# Shaping an antibody interface against ErpA

A glutamate on a helix of ErpA, a bacterial iron-sulfur cluster insertion protein, sits where both chains of the starting antibody meet the target. Aromatic rings from the heavy chain lie against it, while arginines from the light chain pair with its charge.

Target sequence: MQLPPIVTPRAYERLSEIGAAEDGKALRVAVEGGGCSGFQYEIKLDEPAGDDLVLEESGEKVVVDPVSLPFLAGATIDFSDELIGARFTIDNPNASSSCGCGTSFSM

Starting antibody Fv: VH: QVQLVQSGSELKKPGASVKVSCKASEYNFTDYFMNWVKQAPGQGFEWMGWIRPKVGKLTYAQGFTGRFVFSLDTSVSTAYLQISSLKAEDTATYYCANLYRDEQQYWGQGTTVTVSS VL: DVVMTQTPPSLPVNPGEPASISCRSSQSPLDSDIIVERHWYLQKPGQSPQLLIYKGSNRASGVPDRFSGSGSGTDFTLKISWVEAEDVGVYFCSQRLGRLRTFGGGTKLEIK

Predicted complex (target, then binder):
Amino acid sequence: MQLPPIVTPRAYERLSEIGAAEDGKALRVAVEGGGCSGFQYEIKLDEPAGDDLVLEESGEKVVVDPVSLPFLAGATIDFSDELIGARFTIDNPNASSSCGCGTSFSM
Amino acid sequence: QVQLVQSGSELKKPGASVKVSCKASEYNFTDYFMNWVKQAPGQGFEWMGWIRPKVGKLTYAQGFTGRFVFSLDTSVSTAYLQISSLKAEDTATYYCANLYRDEQQYWGQGTTVTVSS
Amino acid sequence: DVVMTQTPPSLPVNPGEPASISCRSSQSPLDSDIIVERHWYLQKPGQSPQLLIYKGSNRASGVPDRFSGSGSGTDFTLKISWVEAEDVGVYFCSQRLGRLRTFGGGTKLEIK
């Protein structure tokens, strides 16, 4: 079993503010090849799939597919409340470098 | 198909309490949010908030954070709206509604609460 | 909080004529994450609301194609390309902004 990502209380509260669970949606965090540093995150609202890791608090869910999970072991998924650029963020201990925007990284 | 059946209309005095029930006929009651909506006579709708049956979490709209309490009995697939310290302005028809997604929206028949001295 | 302004409040129409009902929301979300959905309902006398249009332009099952919804930004519109006697009732717009919902004040459609 791999160490799951950690989702902060603020990230779950943001999903409630968005209205995600009401539509049967979760926050999908995935890792794709490509980007400026060799890997990139994909963060979107999506319905859970049967083989997803499901992280849940107070009815809100974050999901990670089995292929992405090793890249996100022990990562922290949070939400930044900046007045400009409010967004979900990922603090990933598996990354050796990242783009300034936080959407790409290298191993 | 979801069907929401509400308790009968009530006549109350100011200061009393009322508890409106809303029974769902669908097996997956806990998969849907239960919304409450107020319609004063001759007026539009005011969304009062919702309760999440699966976890019991509540959201009350502003203006409904005091005398209004949502609750559930999942063993009989029933949601409740309790209004305490009734005022004349609480005279309205109250609807329970499942406003899940897309065209999957179901409304109870409404329960009229009349508050008169 | 969000204010929904619905116009007109009353709409007398001859059978066969078109009708148009407008709603304006006082807010549009500043960030792209918050779900925004807009709906139209018909409440016939003595009945619960019935969904006509969901997510701006999608007709609910059983709704005739003479009903259409459109809009952009904070403004959205319900159109009936020709009114029939069965269309009598009060029409309500609504907006979902994330977990929050707001309704317009209603438009009473009547046959002249």

Every structure and outcome here is a computer prediction, with nothing measured. Numbering runs sequentially along each chain. Antibody residues are labelled heavy or light, and all others belong to ErpA, including that glutamate, E22.

## The G59 loop and the helix face

With heavy R52S, K57H and R101S, affinity for the target will probably fall sharply. In the starting design, heavy R52 hydrogen-bonds to the backbone of G59, and heavy R101 binds the backbone of D23 and forms a salt bridge with E47. Heavy K57 only grazes the target. Serines may be too short to replace the arginines, but the variant has no reliable pose, and no single mutation can be blamed.

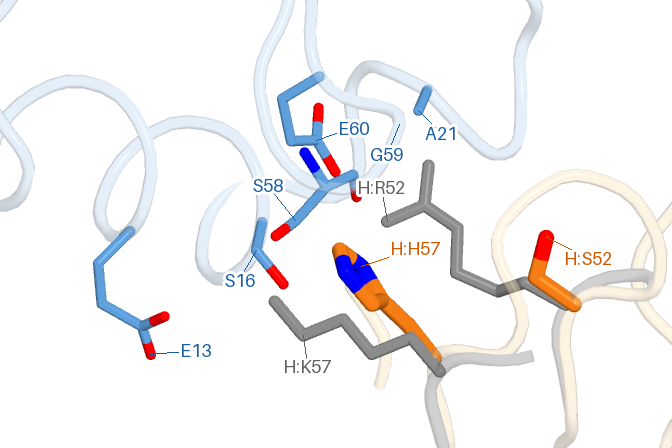
Heavy R52S and K57H overlaid on the earlier pose near S16, S58 and G59, with old side chains gray, new ones orange and target residues blue. Only one of the repeated predictions is pictured each time, with dashes for its possible hydrogen bonds; some don't hold up in repeat predictions, and the text doesn't count them.

Benchmarked against the best design so far, still the starting one, the light I34K variant ranks far lower for predicted binding. This CDR-L1 isoleucine rests against R14. Lysine would put a positive charge beside that arginine, which may explain why no convincing complex emerges.

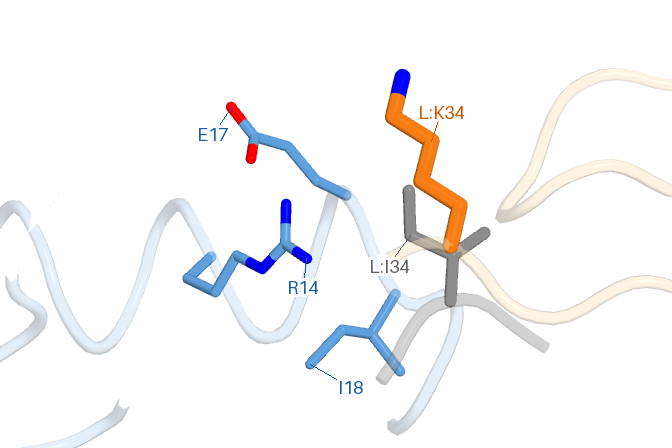
Light I34K overlaid on the earlier pose, with R14, E17 and I18.

Once heavy R52Y and Y100N are introduced, the antibody becomes a tighter binder in the model. Heavy Y52 gives up the hydrogen bond to G59 and only brushes that residue, while heavy N100 lies against E22 as the tyrosine did. Light R96 also gains packing on E22. Perhaps the smaller asparagine leaves it room, though the contacts do not clearly explain the gain. Both mutations are carried forward.

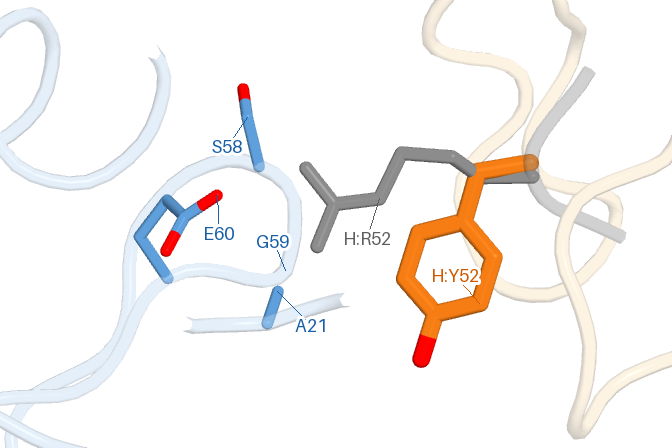
Heavy R52Y with A21, S58, G59 and E60.

With heavy F33P, heavy K54T and light G98D, affinity is expected to drop steeply. Heavy F33 covers A21 and E22, heavy K54 lies near the like-charged K61, and light G98 skims the stretch from E17 to E22. No dependable pose remains. Losing the ring and adding an acid near target glutamates could each outweigh any relief of repulsion at K61.

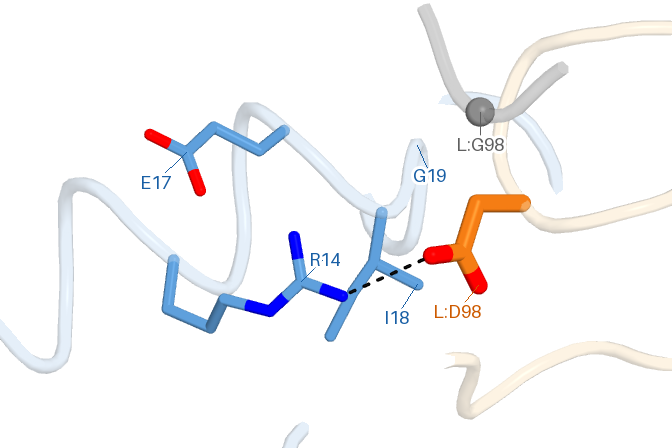
Light G98D with R14, E17, I18 and G19.

Against the best design so far, the heavy V55L variant ranks lower for predicted binding. Valine in CDR-H2 fits against both S58 and G59, whereas leucine holds only S58. Light I35 picks up contact with D23 and heavy K54 is no longer close to K61, yet neither compensates. The compact valine seems to suit this loop better.

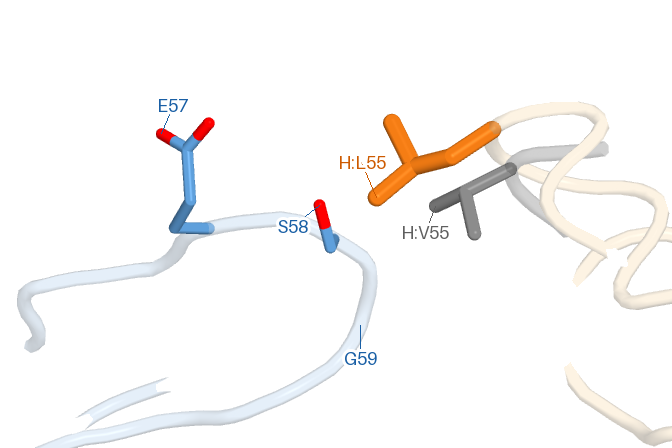
Heavy V55L with E57, S58 and G59.

## Around I18 and the strands

Once light D33W is introduced, the antibody becomes a tighter binder by prediction. The aspartate forms a salt bridge with R14 and touches I18. Tryptophan surrenders the bridge but keeps I18 and reaches L27, I43, K44, L45 and F88 on the strands. Covering this largely hydrophobic patch with a broad ring is plausibly worth more than the ion pair. This becomes the best design so far.

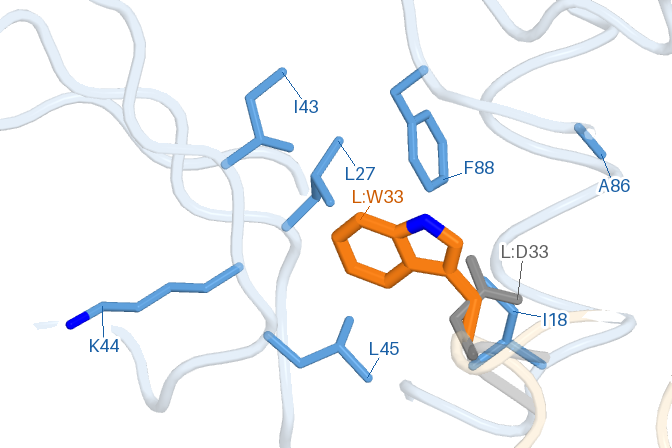
Light D33W with I18, L27, I43, K44, L45 and F88.

With heavy V55L and R101T, affinity will probably decrease. Leucine again loses G59. Heavy R101 by now only grazes D23 and G24, and threonine makes no lasting contact. Heavy K57 gains a hydrogen bond to the backbone of S58, but the result still echoes that of leucine alone.

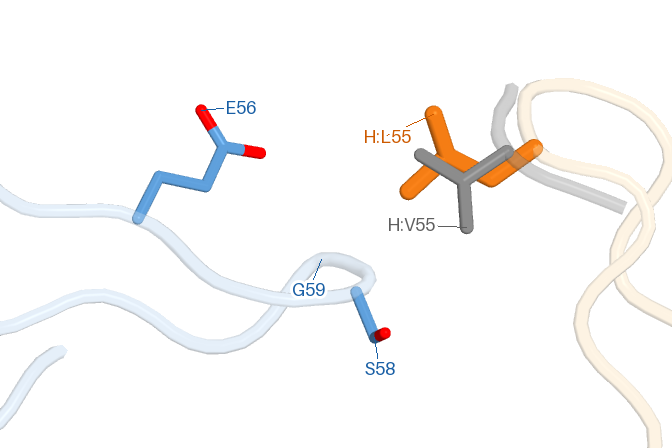
Heavy V55L with E56, S58 and G59.

Benchmarked against the best design so far, the light G98N variant ranks far lower for predicted binding. This CDR-L3 glycine has only faint contact with E17, I18, G19 and E22, yet replacing it leaves no trustworthy pose. There may be no room for a side chain, or the loop may need a backbone shape that glycine adopts most easily. Either would also fit the earlier aspartate variant.

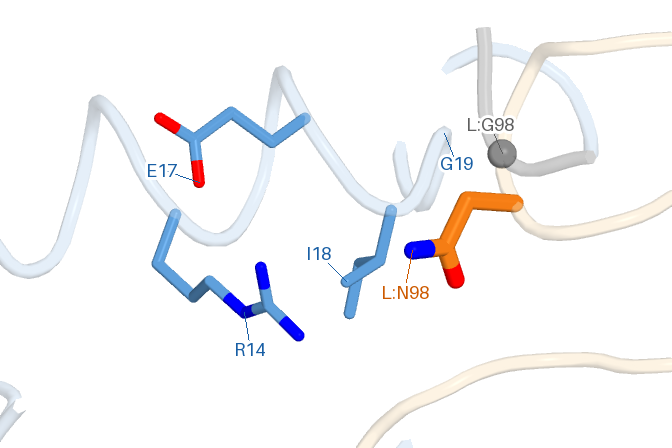
Light G98N with R14, E17, I18 and G19.

Once heavy L99I and light W33Y are introduced, the modelled antibody becomes a weaker binder. Neither residue at heavy 99 holds a steady contact with ErpA. Tyrosine at light 33 keeps I18 and F88 but loses L27, I43, K44 and L45. The smaller ring is the likelier cause, although an indirect effect of the heavy mutation remains possible.

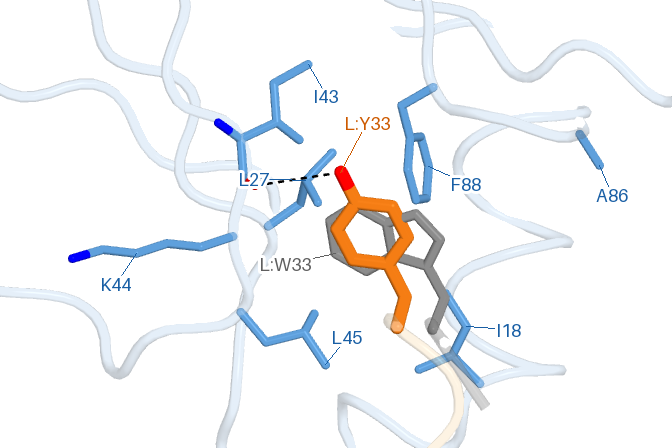
Light W33Y with I18, L27, I43, K44, L45 and F88.

## D23 and the G59 loop

With heavy E103P, heavy Q104L and light E37Q, affinity for the target will probably increase. Light E37 holds a negative charge close to D23. Glutamine removes that charge and hydrogen-bonds to D23, as heavy N100 now does too. The mutated CDR-H3 positions have no stable target contact before or after. Turning repulsion into a hydrogen bond is the clearest explanation, though it is not tested alone. All three mutations are kept.

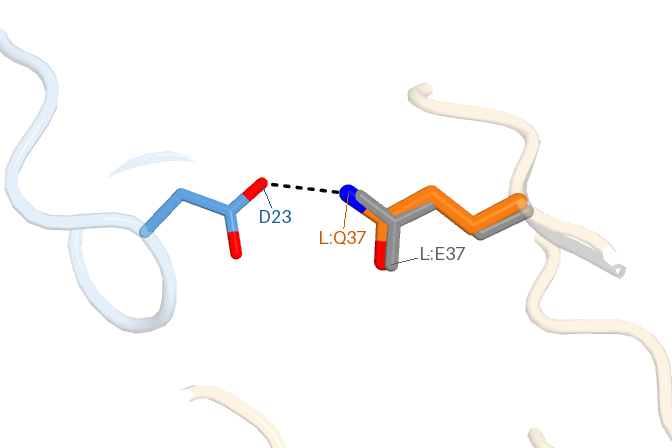
Light E37Q with D23.

Set against this new best design, the variant with heavy Y52N, heavy V55T and light Q37Y ranks lower for predicted binding. Heavy Y52 has settled against G59, a contact asparagine loses, and heavy T55 only skims S58 and G59. Light Y37 preserves the hydrogen bond to D23. Heavy N100 gains a bond to the backbone of E22, but heavy W50 loses both its hydrogen bond and its packing there. Looser CDR-H2 contacts may account for the decline.

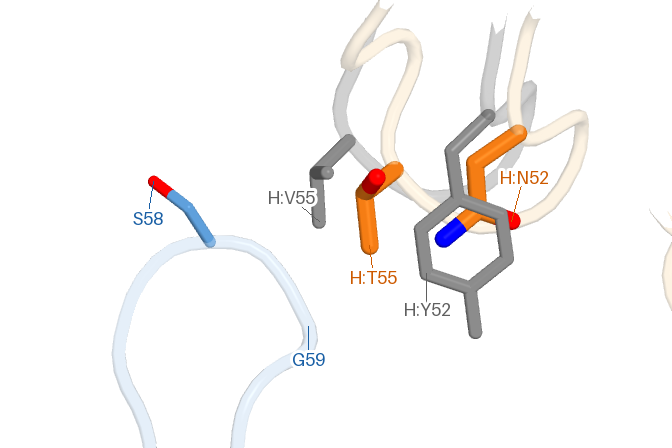
Heavy V55T and Y52N with S58 and G59.

## The acidic helix

Once heavy F33Y and light R99D are introduced, the antibody is predicted to become a much weaker binder, with no credible pose. Light R99 forms a salt bridge with E13, hydrogen-bonds to S16 and lies along E17, so aspartate would bring an acid among acids. The added hydroxyl at heavy 33 might also crowd A21 and E22.

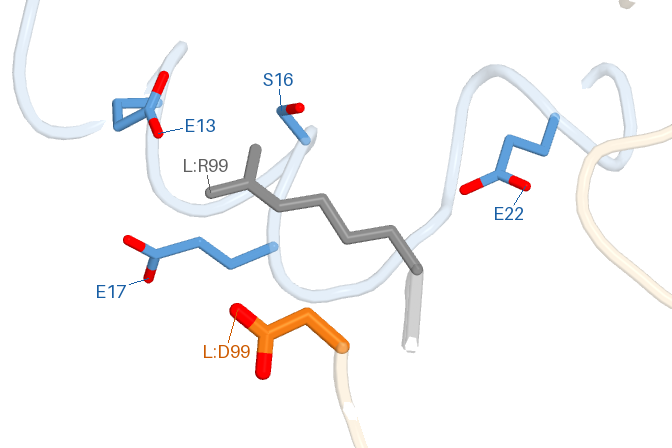
Light R99D overlaid on the earlier pose, with E13, S16, E17 and E22.

With light D31F and R99F, affinity is expected to fall sharply. Light D31 now has just glancing contact with R14, F79 and A86. Phenylalanine at light 99 adds no negative charge, yet the pose is again unresolved. This suggests that the arginine's polar bonds matter in themselves, although the ring at light 31 could also be responsible.

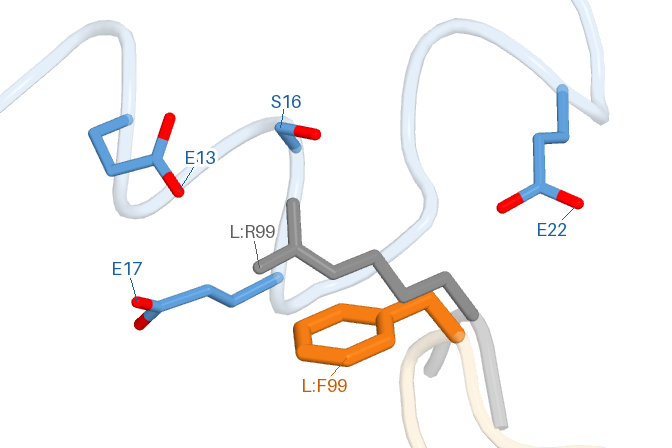
Light R99F overlaid on the earlier pose, with E13, S16, E17 and E22.

Benchmarked against the best design so far, the variant with heavy F33G, light I34L and light R101E ranks far lower for predicted binding. Glycine removes the ring over A21 and E22, leucine reshapes a side chain now resting on I18, and glutamate reverses the charge of a salt-bridge partner of E22. The model finds no firm pose, and the effects cannot be separated.

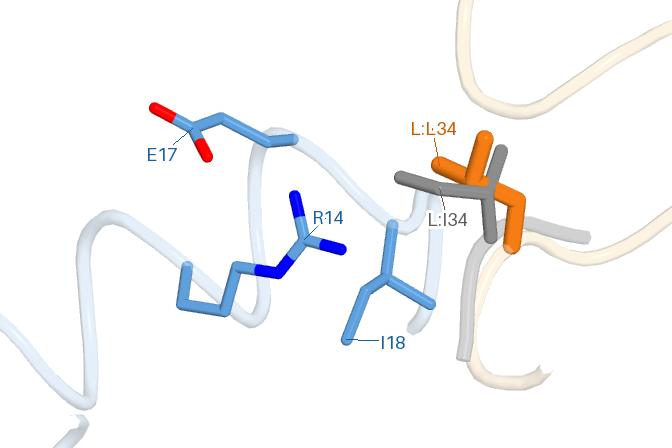
Light I34L with R14, E17 and I18.

Once heavy F33Y, light R96K and light G98N are introduced, the modelled antibody becomes a far weaker binder. Light R96 bridges E22 and D23 and hydrogen-bonds to the backbone of G19. Lysine keeps the charge but lacks arginine's forked tip, and tyrosine enlarges the ring beside A21 and E22. Since light G98N alone already leaves the pose uncertain, the same result here says little about the other two mutations.

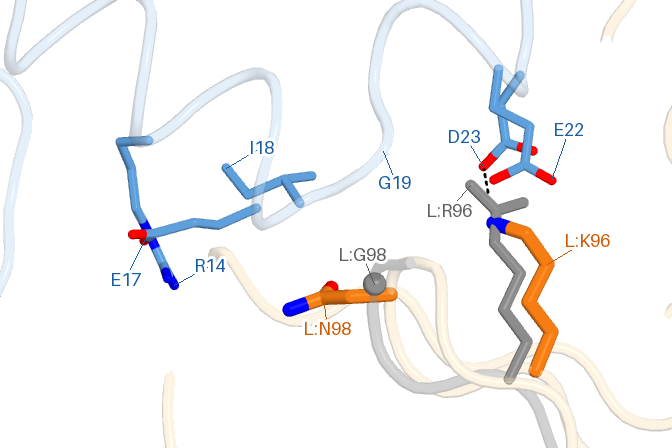
Light R96K and G98N with E17, I18, G19, E22 and D23.

## What ErpA wants from a binder

The best design overall carries heavy R52Y, Y100N, E103P and Q104L with light D33W and E37Q. Its interface is confidently modelled, and its predicted binding is far better than the starting antibody's.

Final antibody Fv: VH: QVQLVQSGSELKKPGASVKVSCKASEYNFTDYFMNWVKQAPGQGFEWMGWIYPKVGKLTYAQGFTGRFVFSLDTSVSTAYLQISSLKAEDTATYYCANLNRDPLQYWGQGTTVTVSS VL: DVVMTQTPPSLPVNPGEPASISCRSSQSPLDSWIIVQRHWYLQKPGQSPQLLIYKGSNRASGVPDRFSGSGSGTDFTLKISWVEAEDVGVYFCSQRLGRLRTFGGGTKLEIK

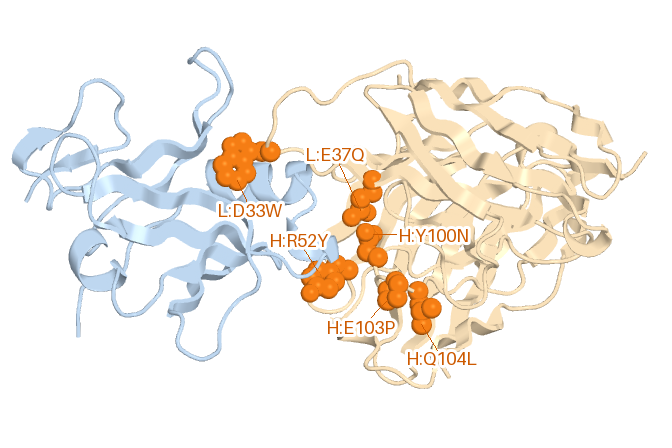
The whole final complex, with ErpA pale blue, the antibody pale orange and side chains that differ from the start as orange spheres.

The predictions favor positive charge facing the acidic helix: light R96 at E22 and D23, light R101 at E22, and light R99 at E13. Heavy F33 and W50 add aromatic packing on E22, while neutral amides at light 37 and heavy 100 hydrogen-bond to D23. Most of these preferences rest on contacts and combined mutations.

Single mutations give firmer support to tryptophan at light 33, spanning I18 and the hydrophobic strands, and to keeping isoleucine at light 34, glycine at light 98 and valine at heavy 55. Light I35 binds the backbone of I18, and heavy Y52 joins the valine against G59.

The predictions argue against acids facing the helix's carboxylates, lysine beside R14, a smaller ring at light 33, a longer side chain at heavy 55, and replacing the glycine at light 98.